The starting design was a 90-residue minibinder set against a bacterial PPM-type phosphatase domain-containing protein. All structures and binding outcomes here are in silico predictions, not measurements.

Target sequence: MNTCSLPDFMEIIKPWLSSDYIQKASLDEEGRLILLFTDGIQNVYHIEDCAEAQLKGVLDDFKKRGIQVKG

Starting design: DNRIIVDITMSKKDLKKLIRVMKREMLIHFGLLEEGPYSESDMLYAVNARLAIRWLSDKKLIEFFERLKKAYEELPEGEEVTLEVTLVRQ

Computed backbone of the complex, before any changes:
């Protein structure tokens, strides 16, 4: 059983995965994904039961898409 | 487990726009409105609406929408609110 929803999460937000919509992405010390959108809205996502490597892999994907990544 | 907890921090102005976009997305979800393009500014507000629709039951979705409207009515101009929603994968 897959207990981490990160792949499903990424599929849903895929249309927003560009610097046109996301100004900055980061990962905090508690493993939360912080997305700052270009209009200034900040969403903090705590995706339970995801390995740190999976979360960092997502940040690397954001970098490849041109999104500024901090951390 | 299988949860995503979302904290959304918004001004009163942003909350008003989220409510408008959420209403449109819910009407589309319930078959009462046809899909159509968003402006780029409205598109930004649709991300959390799409997440909520995908992972909340219809009952929880309606409850979340009512929470948004109540928060808007209570939030003073110039202040921000943080709303927490728990999304459960089905």
């Amino acid at each position: 059983m897959n207990t981490c929803s990160l792949p499903d999460f990424m599929e849903i937000i895929k249309p927003w995965l560009s610097s046109d919509y996301i100004q900055k992405a980061s990962l905090d010390e508690e493993g939360r994904l912080i997305l700052l959108f270009t209009d200034g809205i900040q969403n903090v996502y705590h995706i339970e039961d995801c390995a740190e490597a999976q979360l960092k892999g997502v940040l690397d994907d954001f970098k490849k898409r041109g999104i500024q990544v901090k951390g | 487990d299988n949860r995503i907890i979302v904290d959304i921090t918004m001004s009163k102005k942003d909350l008003k726009k989220l409510i408008r976009v959420m209403k449109r997305e819910m009407l589309i979800h319930f078959g009462l409105l046809e899909e159509g393009p968003y402006s780029e500014s409205d598109m930004l507000y649709a991300v959390n609406a799409r997440l909520a629709i995908r992972w909340l039951s219809d009952k929880k979705l309606i409850e979340f929408f009512e929470r948004l409207k109540k928060a808007y009515e209570e939030l003073p101009e110039g202040e921000e609110v943080t709303l927490e929603v728990t999304l459960v994968r089905q």

The binder's first strand paired with a target strand, its I5, D7 and T9 making backbone hydrogen bonds to target H46, V44 and Q42. Its second helix laid M43, L44, V47 and L51 across a hydrophobic face that included target F9, I12, W16, Y21 and F37. Each trial altered the template, the best design so far, and was compared with it. Residues belong to the binder unless marked as the target's.

## Trial 1: positions 8 and 46

With I8->Q and A46->L, the design ranked about level with the template. On the first strand, I8 had only grazed the target, whereas glutamine packed against target I41 and N43 and hydrogen-bonded to the latter. In the second helix, leucine rested on target W16 as alanine had, while R50 lost touch with that ring. Neither swap was kept.

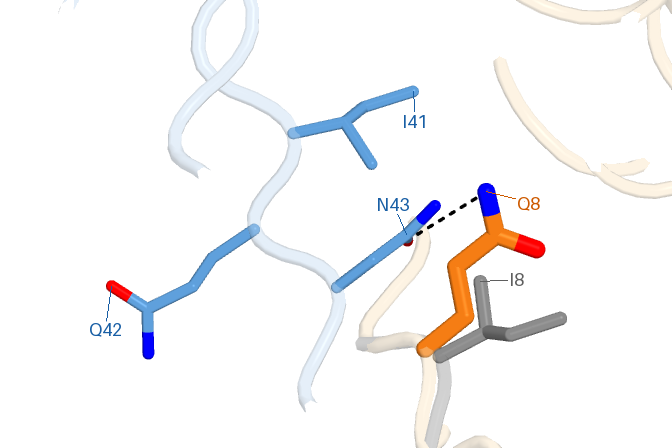
I8->Q beside target I41, Q42 and N43, with the old side chain gray, the new one orange and target residues blue. These views use one predicted model apiece and draw its polar contacts as dashes; some don't hold up in repeat predictions, and the text doesn't count them.

## Trial 2: position 6

V6->S ranked far lower. Valine had packed against target Y45 from the paired strand, and the serine variant could not be placed reliably. Serine is small, polar and less inclined to form strands, so it probably undermined both packing and pairing.

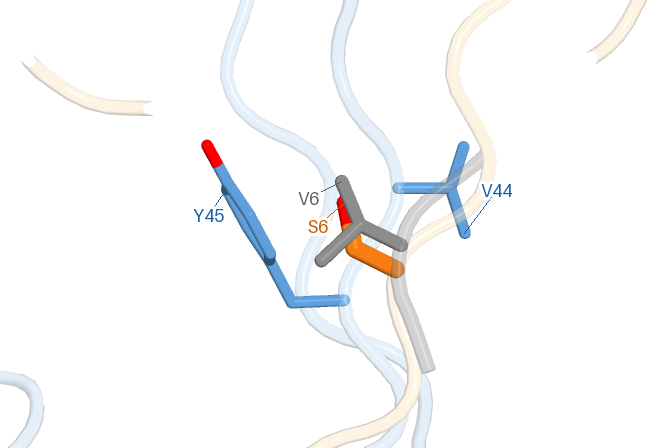
V6->S with target V44 and Y45.

## Trial 3: position 46

The swap A46->V sent the design far lower, leaving its binding mode uncertain. Alanine had sat against target W16. Since the larger leucine was tolerated in trial 1, bulk alone is an unlikely cause. Valine branches close to the backbone and may have fitted this helix poorly.

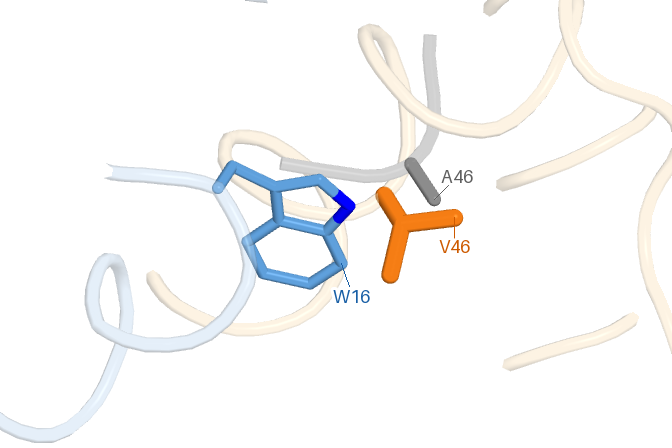
A46->V next to target W16.

## Trial 4: position 1

D1->G ranked far higher and became the template. The aspartate's backbone had hydrogen-bonded to target E48, whereas glycine's bonded to target T3, S5 and D49. Glycine's flexibility probably let the terminus settle against these loops, and removing a negative charge near acidic target E48 and D49 may also have helped.

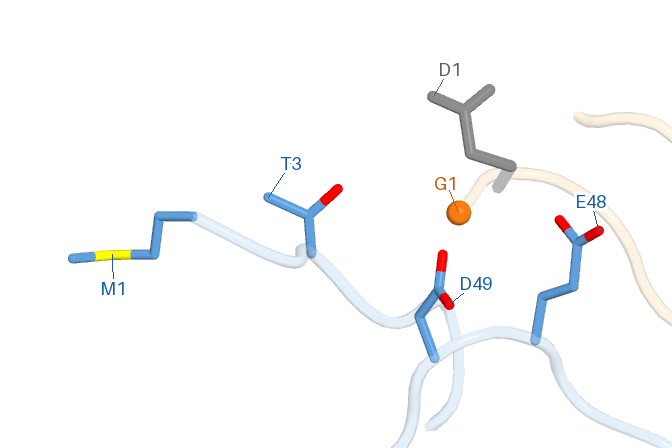
D1->G with target M1, T3, E48 and D49.

## Trial 5: positions 8 and 14

Together, I8->M and D14->N ranked higher, and both were carried forward. Methionine, like isoleucine, only brushed the target strand. In the first helix, asparagine kept the aspartate's packing on target I41 and added a hydrogen bond to the backbone of target D39. A neutral amide plausibly suits that acidic neighbor better, but the swaps were not tested separately. M10 also came to rest on target I41.

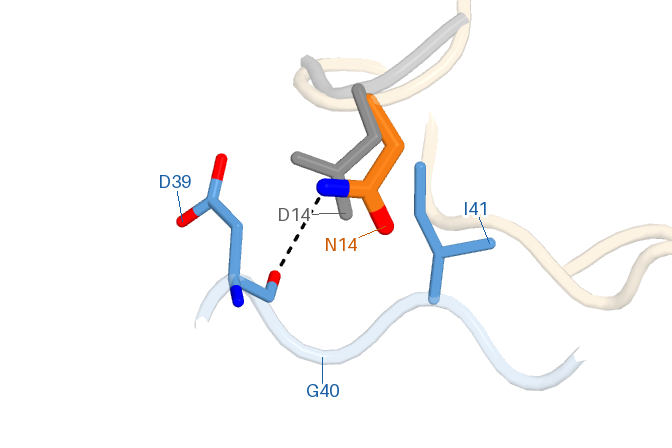
D14->N beside target D39, G40 and I41.

## Trial 6: position 2

N2->Y ranked no differently and was set aside. Both side chains merely skimmed target S5 and E48, suggesting that this loop position offered a ring little to pack against.

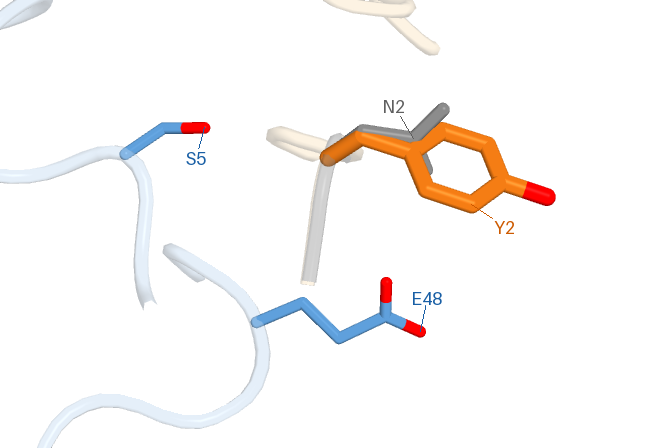
N2->Y with target S5 and E48.

## Trial 7: position 4

After I4->F, the design ranked far lower. Isoleucine had nestled among target S5, F9, Y45 and I47 near the start of the strand. Phenylalanine exchanged target S5 for H46 and kept the rest, which hardly explains so large a fall. Its rigid ring may have been a poor shape for the site.

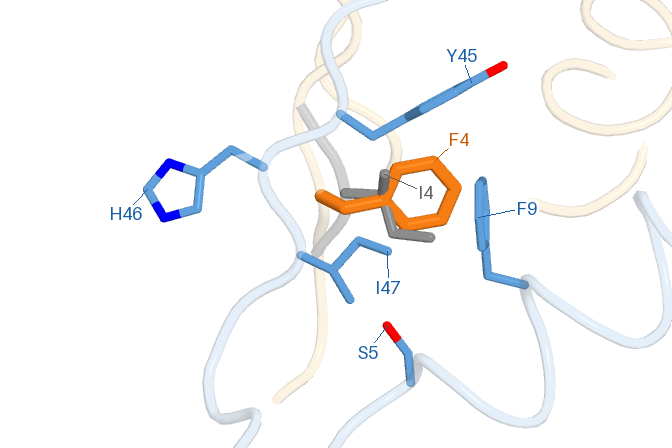
I4->F among target S5, F9, Y45, H46 and I47.

## Trial 8: positions 1 and 8

The pair G1->H and M8->L ranked lower. Histidine lost the terminal hydrogen bonds to target T3, S5 and D49 and only grazed target E48. Leucine packed on target N43 more closely than methionine had, so the detached terminus seemed the likelier cause.

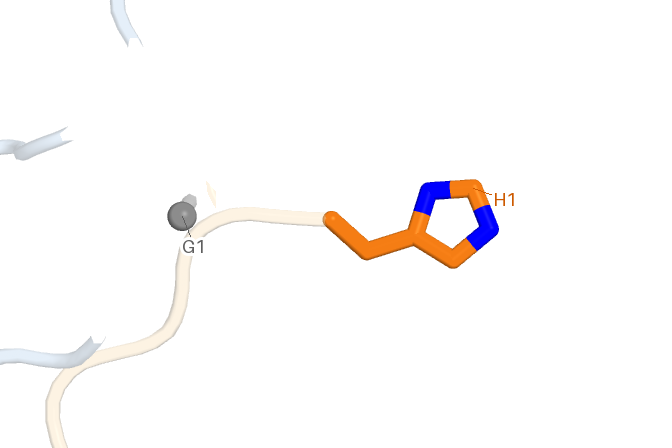
G1->H, with the old binder laid onto the new pose and no target residue near enough to draw.

## Trial 9: positions 1 and 50

Combining G1->H with R50->L also ranked lower. Histidine held no lasting contact, while leucine in the second helix packed on target W16 as arginine had. Both histidine variants gave up the terminal hydrogen bonds, strengthening the case for glycine, though each carried another swap.

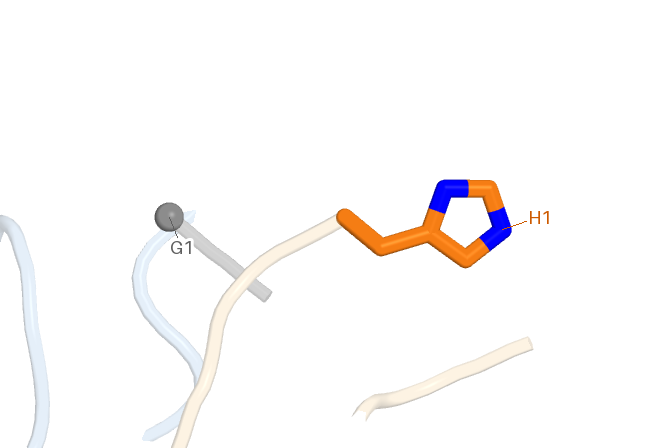
G1->H in this variant, with the old binder overlaid on the new pose and no target residue within drawing range.

## Trial 10: positions 43, 47 and 48

M43->L, V47->F and N48->F, all in the second helix, left the ranking essentially unchanged. L43 kept methionine's contact with target Y21 but no longer packed on target W16. F47 added target F9 and I12 to valine's partners. F48 traded hydrogen bonds with target N43 and Y45 for packing on target F37 and I41. Gains and losses may have cancelled, and the template stood.

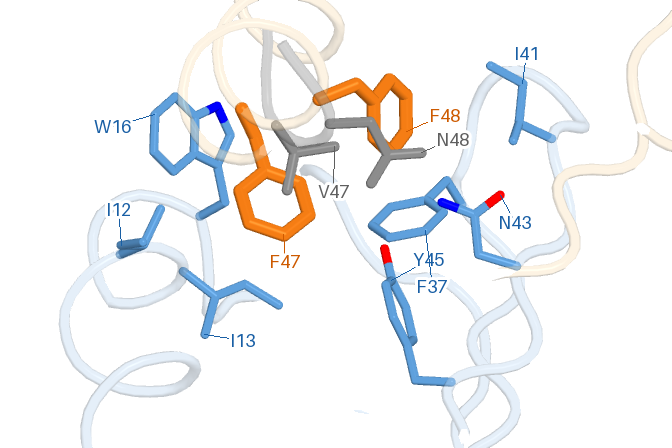
V47->F and N48->F with target I12, I13, W16, F37, I41, N43 and Y45.

## Trial 11: positions 2, 4 and 51

The variant with N2->S, I4->H and L51->A ranked far lower. Serine gained a hydrogen bond to target D8, but the more polar H4 retained only target S5 from isoleucine's site. Alanine scarcely reached target I12, where leucine had packed on target F9, I12, I13 and Y45. G1 lost its hydrogen bonds too. Thinner hydrophobic packing probably contributed, though no single swap can be blamed.

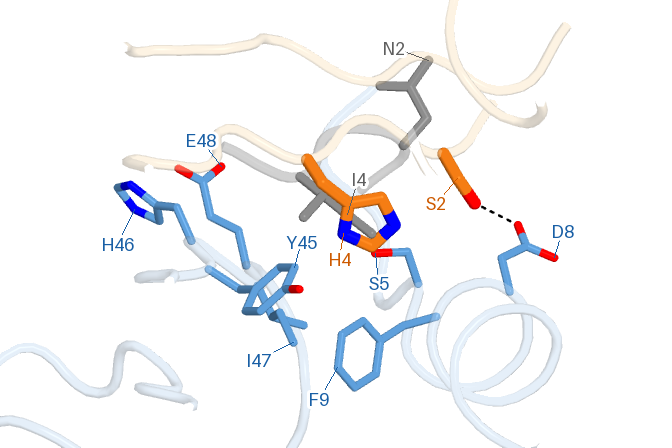
I4->H and N2->S with target S5, D8, F9, Y45, H46, I47 and E48.

## Trial 12: positions 5 and 10

I5->V with M10->I ranked alongside the template and was not adopted. V5 preserved the backbone hydrogen bond to target H46, and I10 packed on target I41 as methionine had. Both replacements are hydrophobic and favor strands, which fits the lack of change.

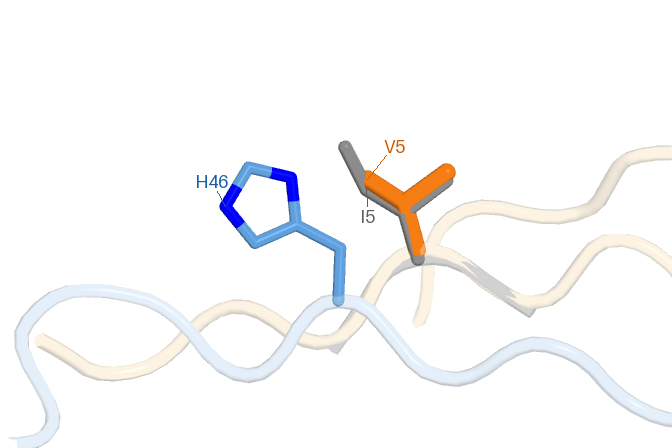
I5->V beside target H46.

## Trial 13: positions 47, 48 and 51

V47->F, N48->F and L51->T ranked higher and together formed the next template. Where valine had touched target I13, W16 and F37, F47 lay against target P15, W16 and Y21. F48 replaced asparagine's hydrogen bonds with packing on target W16, F37 and I41. T51 touched target I12 and W16, giving up leucine's reach to target F9, I13 and Y45.

The same phenylalanines had brought no gain in trial 10, with leucine at 43 and 51. The smaller threonine may have let the rings settle differently around target W16, although keeping M43 could also have mattered.

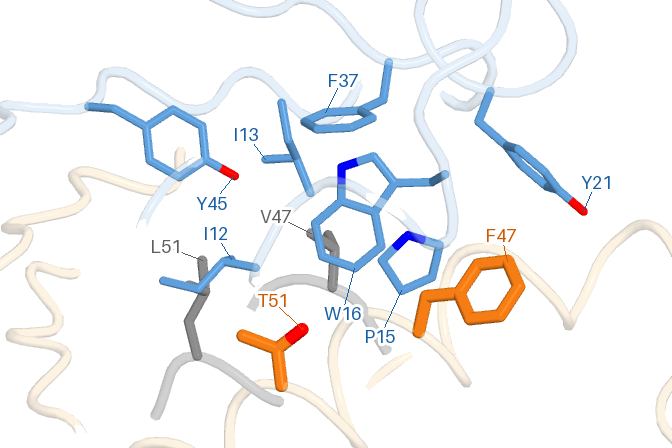
V47->F and L51->T with target I12, I13, P15, W16, Y21, F37 and Y45.

## Trial 14: positions 48 and 54

Making F48->L and R54->M left the design ranked about the same, and neither was retained. Leucine only brushed the target where the ring had packed, and methionine lost the salt bridge that arginine now made with target E11. Apparently neither contact was essential in this template.

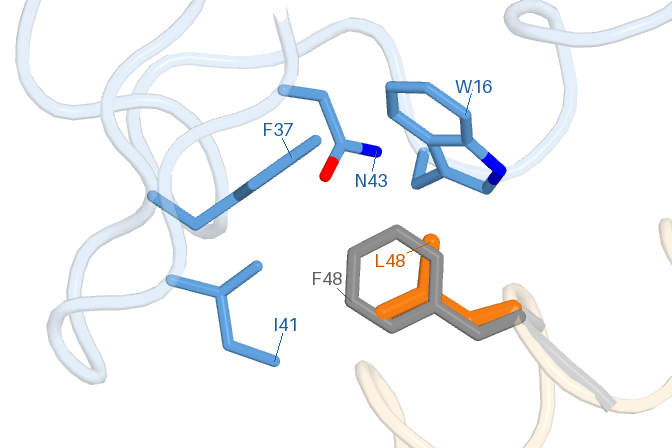
F48->L near target W16, F37, I41 and N43.

## Trial 15: position 47

F47->M ranked on a par with the template, so phenylalanine stayed. Methionine covered the same patch of target P15, W16 and Y21, suggesting that a large hydrophobic side chain sufficed without being aromatic.

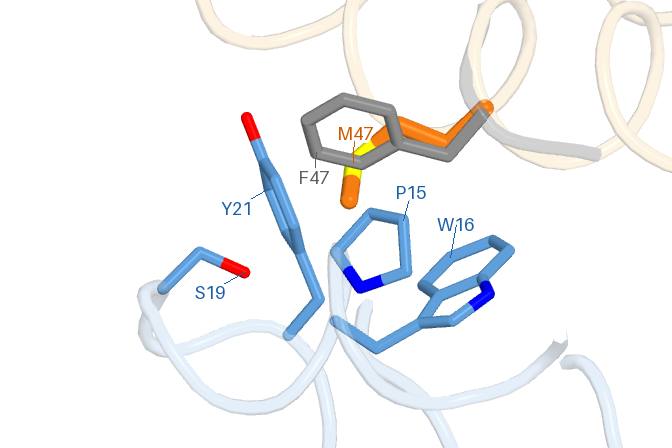
F47->M with target P15, W16, S19 and Y21.

## Trial 16: positions 6, 48 and 87

With V6->Y, F48->V and L87->D, the ranking fell far lower. Tyrosine kept valine's contacts with target N43 and Y45, but V48 only grazed target I41. On the second strand, aspartate abandoned leucine's packing on target I12, and G1 also lost bonds to target T3 and D49. A charge beside a hydrophobic patch is plausibly costly, but the effects could not be separated.

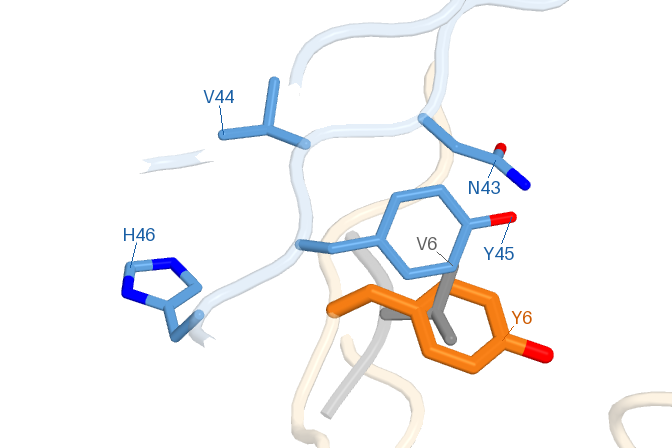
V6->Y with target N43, V44, Y45 and H46.

## Trial 17: positions 4, 9 and 89

I4->Q, T9->V and R89->W ranked far lower, with no dependable placement on the target. In the template, I4 had packed on target D8 and F9, T9 had paired with target Q42, and R89 had formed salt bridges with target D8 and E11. Valine can still pair through its backbone, so the polar residue at 4 and the lost charge at 89 are the likelier causes.

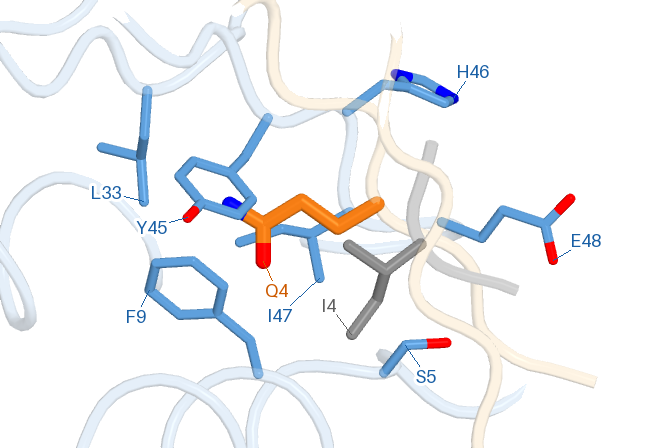
I4->Q, with the variant laid onto the earlier design's pose, among target S5, F9, L33, Y45, H46, I47 and E48.

## What the target wants

The best design came from trial 13 and carried D1->G, I8->M, D14->N, V47->F, N48->F and L51->T. It ranked far higher than the start, with a confidently predicted interface.

Final design: GNRIIVDMTMSKKNLKKLIRVMKREMLIHFGLLEEGPYSESDMLYAFFARTAIRWLSDKKLIEFFERLKKAYEELPEGEEVTLEVTLVRQ

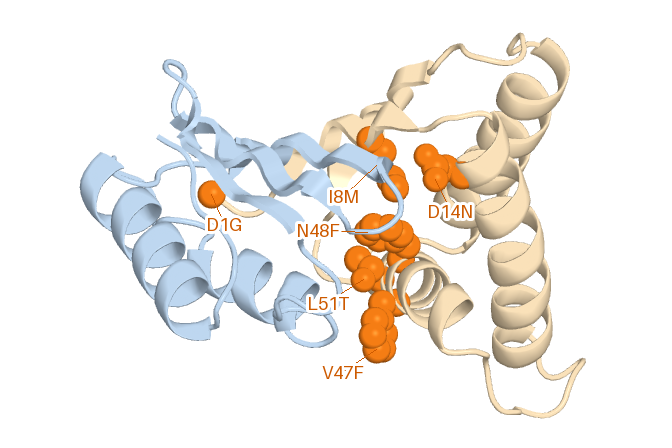
The final complex, with the target pale blue, the binder pale orange and side chains that differ from the start as orange spheres.

The predictions favor a strand paired with target Q42, V44 and H46, led by a glycine whose backbone can reach the target's loops. Branched hydrophobic side chains suited positions 4 and 6, as I4 and V6. Positions 2, 5, 8 and 10 were more forgiving.

Around target W16, they favor a large hydrophobic residue at 47 and phenylalanine or leucine at 48, in combination with M43 and T51. At the acidic margins, the best design placed neutral N14 by target D39 and positive R89 by target D8 and E11, though neither was tested alone.

The clearest things to avoid are aspartate at 1, phenylalanine at 4, serine at 6 and valine at 46. Histidine at 1, polar residues at 4, aspartate at 87 and tryptophan at 89 are also suspect, having appeared only in combinations that ranked lower.